This site on a DUF4440 domain-containing protein from Xanthomonadales poses a mixed chemical problem. A binder has to cover aromatic rings and methionines while accommodating the charged side chains and backbone groups among them. The binder here is a nanobody (VHH).

Target sequence: MTTRAEILELERAFWQAMVDQQPTKAAALLPEKASMVSMYGVHHFSPAEYVAMAEQGTARVTGFSFSDEEVFFPIDDVAILTYKVRQNFEVDGKPQEMICFDSTTWAKRDGKWLAAAHTETPAQQGKPA

Starting nanobody: QVQLVESGGGLVQAGGSLRLSCAASGFLISYADTRWYRQAPGKEREWVAAIPIGSPKTYYADSVKGRFTISRDNAKNTVYLQMNSLKPEDTAVYYCNVVLKIGRGLSADYWGQGTQVTVSA

Co-folded model of the target and the binder:
Amino acid sequence: MTTRAEILELERAFWQAMVDQQPTKAAALLPEKASMVSMYGVHHFSPAEYVAMAEQGTARVTGFSFSDEEVFFPIDDVAILTYKVRQNFEVDGKPQEMICFDSTTWAKRDGKWLAAAHTETPAQQGKPA
Amino acid sequence: QVQLVESGGGLVQAGGSLRLSCAASGFLISYADTRWYRQAPGKEREWVAAIPIGSPKTYYADSVKGRFTISRDNAKNTVYLQMNSLKPEDTAVYYCNVVLKIGRGLSADYWGQGTQVTVSA
Repeated sequence: MTTRAEILELERAFWQAMVDQQPTKAAALLPEKASMVSMYGVHHFSPAEYVAMAEQGTARVTGFSFSDEEVFFPIDDVAILTYKVRQNFEVDGKPQEMICFDSTTWAKRDGKWLAAAHTETPAQQGKPA
Repeated sequence: QVQLVESGGGLVQAGGSLRLSCAASGFLISYADTRWYRQAPGKEREWVAAIPIGSPKTYYADSVKGRFTISRDNAKNTVYLQMNSLKPEDTAVYYCNVVLKIGRGLSADYWGQGTQVTVSA
């Protein structure tokens, strides 16, 4: 039986692969069709498409910290993880920080957990300081 | 669909001023890292100024510090480049560029078509 801690470890592994600039390692955790939903729309991709997209982007995640983590198993082979993330990233070498609310749906297929769907929403929206 | 439209270029004498606009559609400029680049004939494209995602901080190339100001108007979904004390070496096509942080380690870059600035002696 997969535990809450194991799902969190998989999610951290995805984020660490982003920090390490190893999109192939992150893509190894994806099924043949994965989704990302954010304020910029809906994106679907295969592992190969994920790698190509990650290599073309200029924003680079440099650190992360999770809080308020919750894991639900609505059925044995599906885990829903929700959390708040403080992430550090760079655009053109200039550091920035962003707090988001994220979810990942992990699904088990052939004994392997894969990140089927991810959502990310900025915690502070639309208002300048 | 994401679109960037630059405007405000033209012919101006040395010492003059111009304000460039980069009007965005298909996304909120407040959630984009926005930069201005320029390219003079026969030269490589060079970075000029930046205004990061959700930040009041602005950054400038040494060649334009004190003369150029980048700003963001979220209500008009537009980024500006105010260019003062223009010099002939500022002559170039100016490009607006945005970086959208999609999430999951993904981002996307978009470029406008550019606006010509010509500074005569």

Nothing is measured in the lab: every structure and outcome is a computed prediction. Numbering runs sequentially along each chain, without an antibody scheme. Each round changes the parent, meaning the best nanobody so far.

## Round 1: positions 104 and 106

p.Arg104Val/p.Leu106Met alters CDR3. Arg104 forms a salt bridge with target Glu11 and lies against Phe14, Met36 and His118; Leu106 meets target Phe45, Tyr50, Met53 and Ala54. Checked in silico, the pair looks like a large downgrade, and the parent stays.

Val104 touches target Phe14, Trp15 and His118 without the salt bridge, while Met106 trades target Ala54 for Met36. Valine may be too short for this pocket, or methionine may fit poorly.

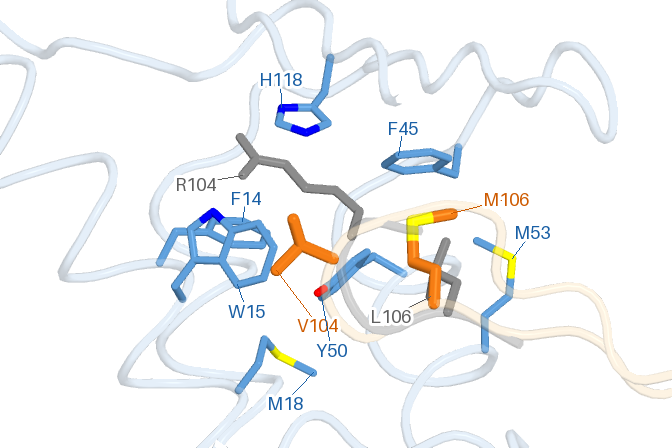
p.Arg104Val/p.Leu106Met is shown near target Phe14, Tyr50 and His118, with old side chains gray, new ones orange and target residues blue. Here and below, any dashes link polar atoms that lie close in one sampled model; some don't hold up in repeat predictions, and the text doesn't count them.

## Round 2: positions 33 and 102

Before p.Asp33Val/p.Ile102Leu, CDR1 Asp33 touches target Val91 and hydrogen-bonds to Gln96. CDR3 Ile102 touches target His43 and makes a backbone hydrogen bond to Ser38. Engineered into the parent, the pair tightens predicted binding and is carried forward.

Val33 rests against target Val91 and Gln96, and Leu102 shifts to target Tyr40. Binder Lys101 loses its salt bridge to target Glu120. Better nonpolar packing at either position may explain the gain.

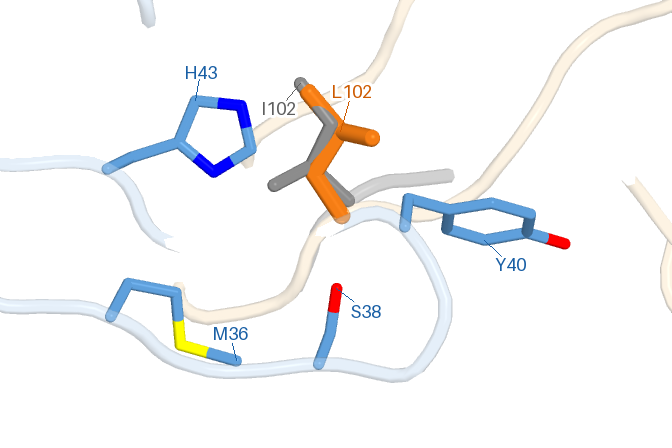
p.Ile102Leu is shown with target Ser38, Tyr40 and His43.

## Round 3: positions 30, 102 and 105

p.Ser30Gln/p.Leu102Ile/p.Gly105Phe replaces a CDR1 serine grazing target Gln125, the leucine on target Tyr40, and a CDR3 glycine skimming target Met18, Ala59 and Val61. When modelled, the complex is strongly destabilized, so the set is dropped.

Gln30 has no lasting contact, Ile102 recovers its earlier partners, and Phe105 meets target Phe14, Trp15, Met18 and Val61. Despite those contacts, the ring may strain a loop that needs glycine; reverting position 102 may also cost something.

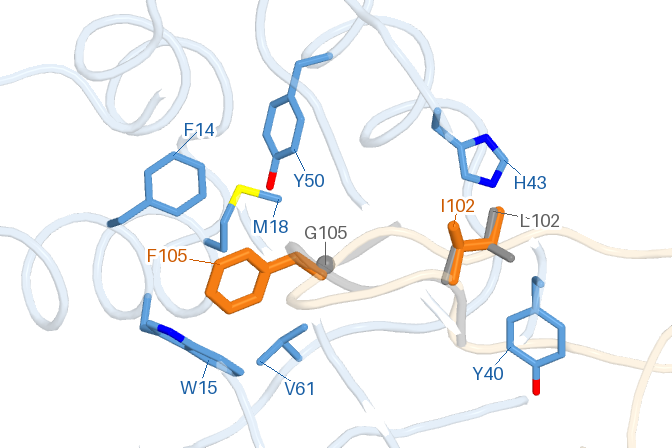
p.Leu102Ile/p.Gly105Phe is shown with target Phe14, Trp15, Met18 and His43.

## Round 4: positions 28, 104 and 107

p.Leu28Ile/p.Arg104Leu/p.Ser107Asp affects a CDR1 contact with target Met39, the salt bridge to target Glu11, and CDR3 hydrogen bonds to the target backbone at Thr58 and Ala59. The variant is predicted to bind about as strongly as the parent, which stays.

Ile28 and Asp107 keep those contacts. Leu104 lies among target Phe14, Met36, Phe45 and His118, where hydrophobic packing may offset the lost charge pair.

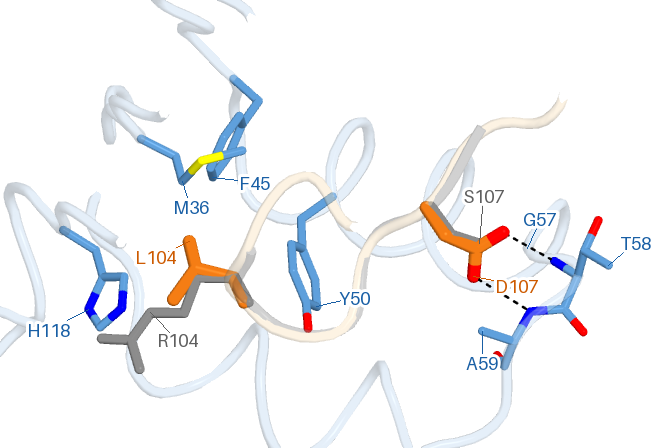
p.Arg104Leu/p.Ser107Asp is shown with target Met36, Phe45, Thr58 and Ala59.

## Round 5: position 30

p.Ser30Gly removes a side chain that only brushes target Gln125. The change is worth a look because it doesn't move predicted binding, though it is not kept. Gly30 finds no regular partner, suggesting that the serine contributes little.

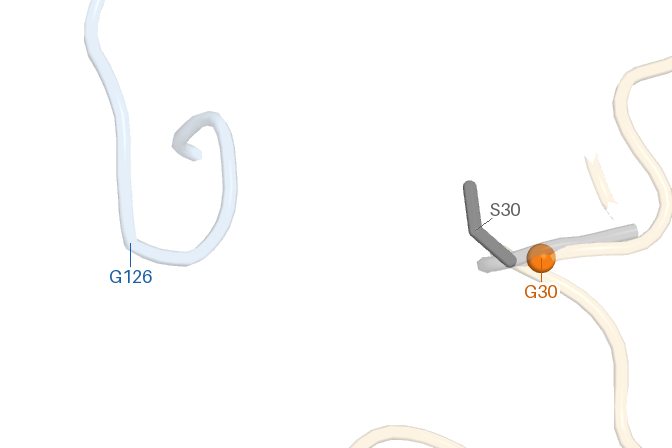
p.Ser30Gly is shown near target Gly126.

## Round 6: positions 54 and 104

p.Gly54Leu/p.Arg104Leu replaces a CDR2 glycine grazing target Glu97 and Gln125, plus the arginine paired with target Glu11. In silico this looks like a wash, and the parent stays.

Leu54 reaches target Gln125, which binder Tyr31 releases. Leu104 again occupies the aromatic pocket, suggesting that the salt bridge is replaceable.

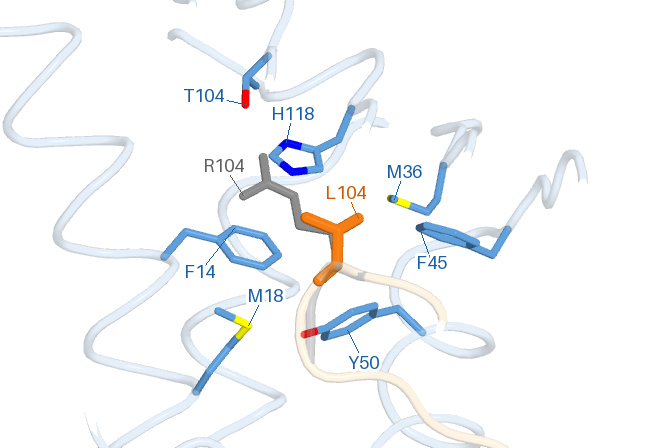
p.Arg104Leu is shown with target Phe14, Met36, Phe45 and His118.

## Round 7: positions 59 and 109

Before p.Tyr59Trp/p.Asp109Tyr, CDR2 Tyr59 leans on target Lys94, and CDR3 Asp109 hydrogen-bonds to target Thr58. Built into the parent, the pair preserves predicted binding and is not adopted.

Trp59 adds target Pro95, while Tyr109 touches target Thr58 without the hydrogen bond. Gains and losses may cancel.

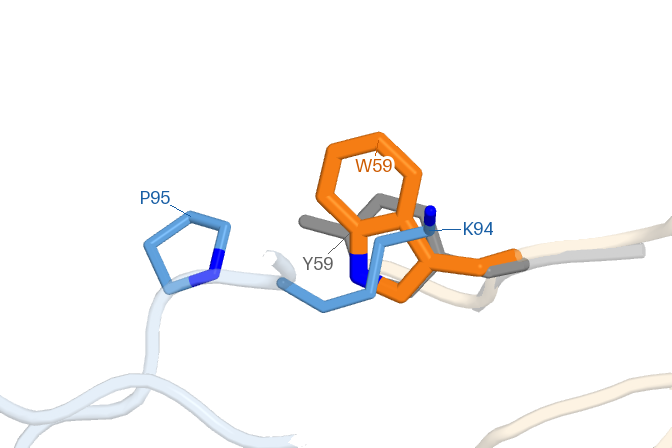
p.Tyr59Trp is shown with target Lys94 and Pro95.

## Round 8: position 106

p.Leu106Ile reshapes the side chain against target Tyr50, Met53 and Ala54. The modelled complex is essentially unaffected, and the parent stays. Ile106 meets the same helical patch, which apparently accepts either isomer.

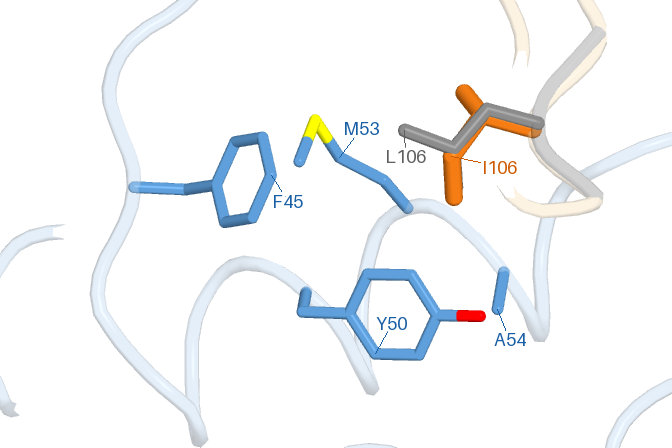
p.Leu106Ile is shown with target Tyr50, Met53 and Ala54.

## Round 9: positions 33, 53 and 101

p.Val33Asp/p.Ile53Ala/p.Lys101Leu spans all three CDRs. Val33 touches target Val91 and Gln96, Ile53 makes a backbone hydrogen bond to target Gln96, and Lys101 hydrogen-bonds to target Gln87 while lying across Phe89 and Met98. The variant is expected to bind less strongly and is dropped.

Asp33 hydrogen-bonds to target Gln96 but leaves Val91, Ala53 loses the backbone bond, and Leu101 keeps only the packing. Poorer coverage of these target strands is a plausible cause, with no single change isolated.

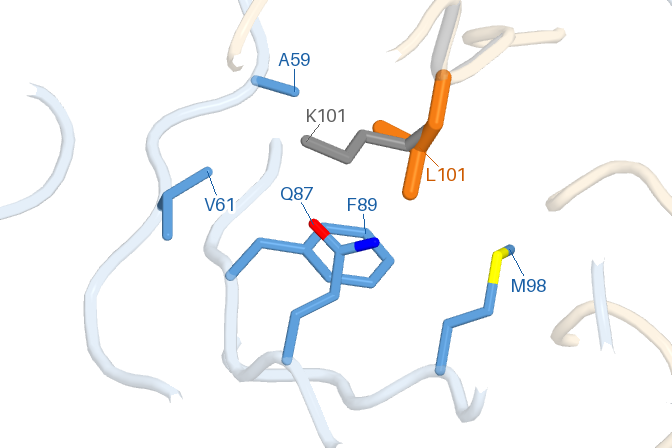
p.Lys101Leu is shown with target Gln87, Phe89 and Met98.

## Round 10: position 28

p.Leu28Phe puts a ring where leucine touches target Met39. Predicted binding doesn't move, and the parent stays. Phe28 meets the same methionine, so the extra bulk seems to add nothing.

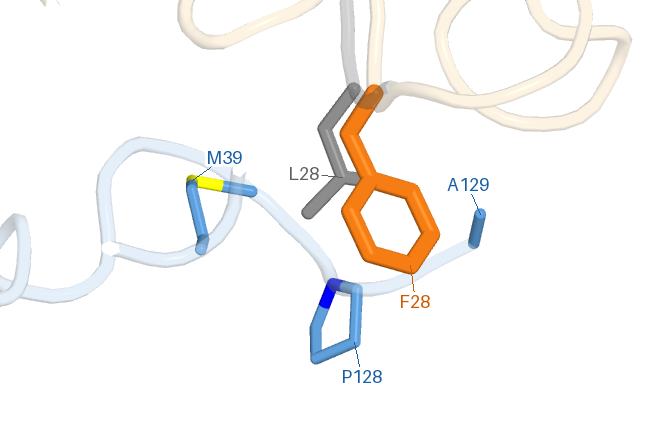
p.Leu28Phe is shown beside target Met39.

## Round 11: positions 30, 52 and 102

Before p.Ser30Asn/p.Pro52Gln/p.Leu102His, Ser30 brushes target Gln125, CDR2 Pro52 skims target Pro95 and Gln96, and Leu102 rests on target Tyr40. Checked computationally, the set looks like a wash and is not kept.

Asn30 remains peripheral, Gln52 hydrogen-bonds to the target's Pro95 backbone, and His102 adds target His43. The contacts don't explain why these additions bring no gain.

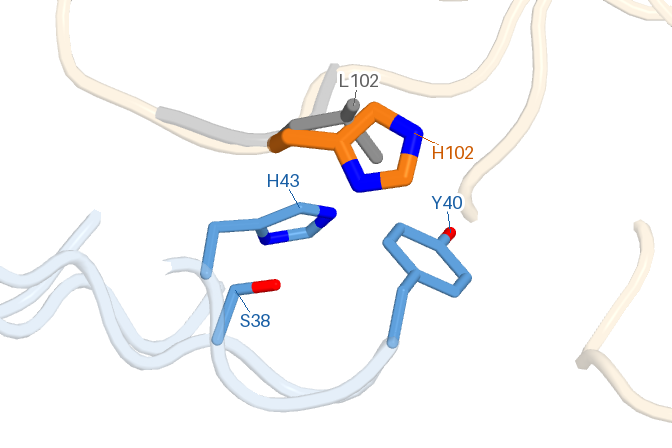
p.Leu102His is shown with target Ser38, Tyr40 and His43.

## Round 12: position 52

p.Pro52Asn replaces the proline that hardly reaches target Pro95 and Gln96. Engineered into the parent, it tightens predicted binding and is carried forward.

Asn52 hydrogen-bonds to the target's Pro95 backbone and to Gln96, and also rests against the latter. Proline cannot donate a hydrogen bond, whereas this short amide both donates and accepts, and it probably has suitable reach for the strand.

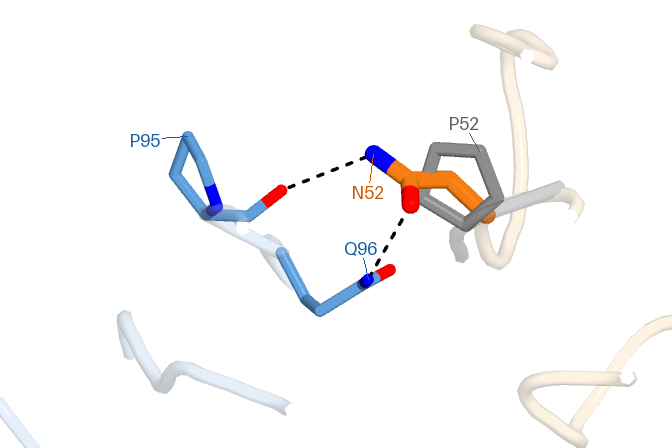
p.Pro52Asn is shown with target Pro95 and Gln96.

## Round 13: positions 30, 53 and 101

Before p.Ser30Glu/p.Ile53Val/p.Lys101Pro, Ser30 grazes target Gln125, Ile53 contacts target Phe89 and Gln96, and Lys101 contacts target Gln87, Phe89 and Met98. When modelled, the complex is stabilized, and this variant becomes the parent.

Glu30 has no stable partner, Val53 adds target Met98, and Pro101 trades the bond to target Gln87 for contact with Tyr40. Binder Leu102 gains a backbone hydrogen bond to target Ser38. Proline may hold CDR3 in a favorable shape, though its share cannot be separated.

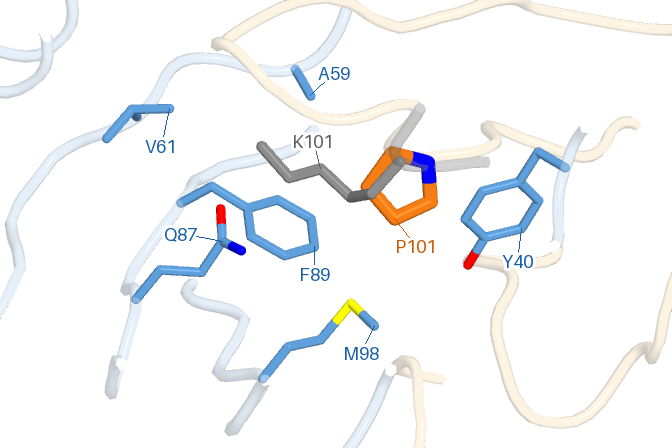
p.Lys101Pro is shown with target Tyr40, Gln87, Phe89 and Met98.

## Round 14: positions 28, 52 and 55

p.Leu28Tyr/p.Asn52Ser/p.Ser55Ile replaces the leucine on target Met39, the asparagine bonded to target Pro95 and Gln96, and a CDR2 serine without lasting contacts. By prediction, the variant probably binds as strongly, and the parent stays.

Tyr28 keeps target Met39, Ile55 remains unengaged, and Ser52 loses both hydrogen bonds. The contacts leave this tolerance unexplained.

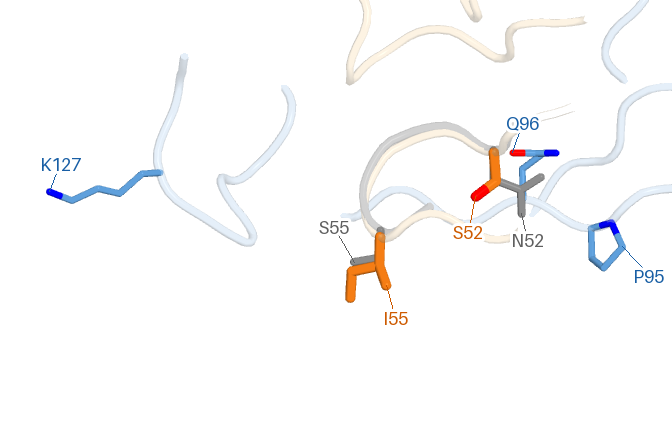
p.Asn52Ser/p.Ser55Ile is shown with target Pro95, Gln96 and Lys127.

## Round 15: position 100

p.Leu100Phe enlarges a CDR3 side chain resting on target Tyr40. The change is instructive because it impairs predicted binding, and it is dropped.

Phe100 still touches target Tyr40, but binder Pro101 no longer does. The larger ring may displace its neighbor.

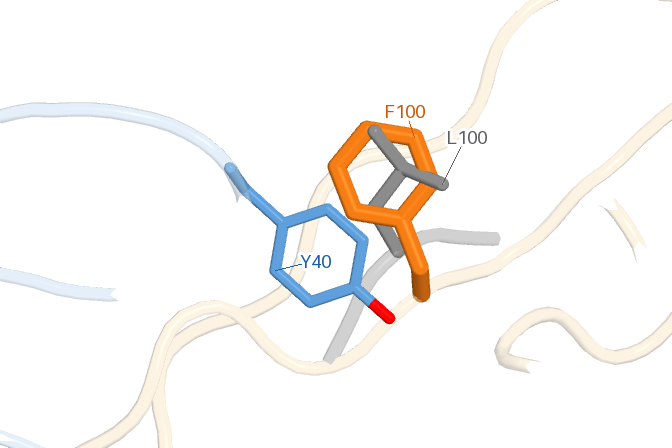
p.Leu100Phe is shown beside target Tyr40.

## Round 16: positions 35 and 104

p.Arg35Phe/p.Arg104Tyr replaces the arginines paired with target Asp92 and Glu11, in CDR1 and CDR3 respectively. In silico it looks like a wash, and the parent stays.

Phe35 lies against target Val91, Asp92 and Lys94. Tyr104 hydrogen-bonds to target Glu11 amid Phe14, Trp15 and His118. Aromatic packing may compensate for both salt bridges.

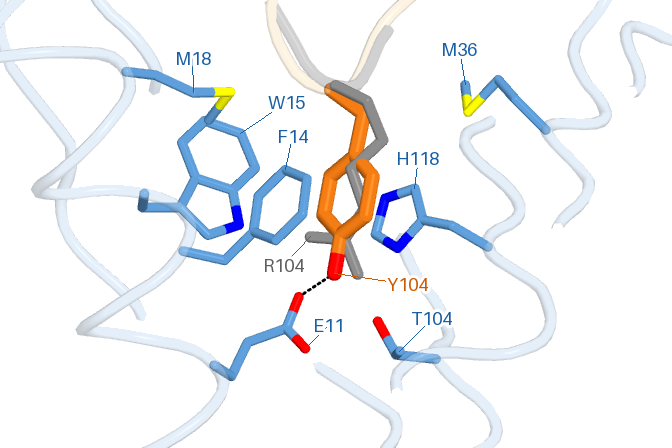
p.Arg104Tyr is shown with target Glu11, Phe14, Trp15 and His118.

## The resulting design

The best design comes from round 13 and carries p.Ser30Glu/p.Asp33Val/p.Pro52Asn/p.Ile53Val/p.Lys101Pro/p.Ile102Leu. It is predicted to bind far better than the start, with a confidently modelled interface.

Final nanobody: QVQLVESGGGLVQAGGSLRLSCAASGFLIEYAVTRWYRQAPGKEREWVAAINVGSPKTYYADSVKGRFTISRDNAKNTVYLQMNSLKPEDTAVYYCNVVLPLGRGLSADYWGQGTQVTVSA

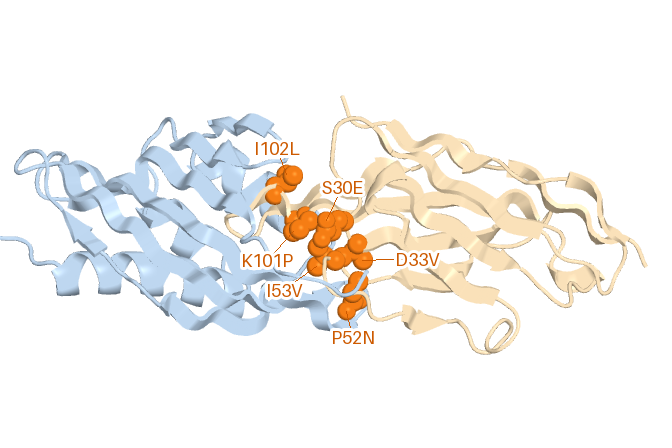
The final complex is shown with the target pale blue, the binder pale orange and side chains that differ from the start as orange spheres.

## What this target wants

The predictions favor a largely nonpolar CDR3. Binder Leu100, Pro101 and Leu102 gather around target Tyr40, and leucine or isoleucine at 106 covers the target's Tyr50 helix. Binder position 104 appears to need enough length to fill its aromatic pocket, with arginine, leucine and tyrosine all tolerated in the combinations tried. Binder Ser107 and Asp109 hydrogen-bond to the target's Thr58 loop.

Along target Phe89 to Met98, the favored binder has valines at 33 and 53, a short amide at 52, and arginine or possibly phenylalanine at 35. Binder Tyr31 and a hydrophobic or aromatic residue at 28 cover target Met39, while binder position 30 seems permissive.

The clearest binder change to avoid is phenylalanine at 100. The predictions also disfavor Val104 with Met106, Phe105 with Gln30 and Ile102, and Asp33 with Ala53 and Leu101, although the blame within each set is unresolved.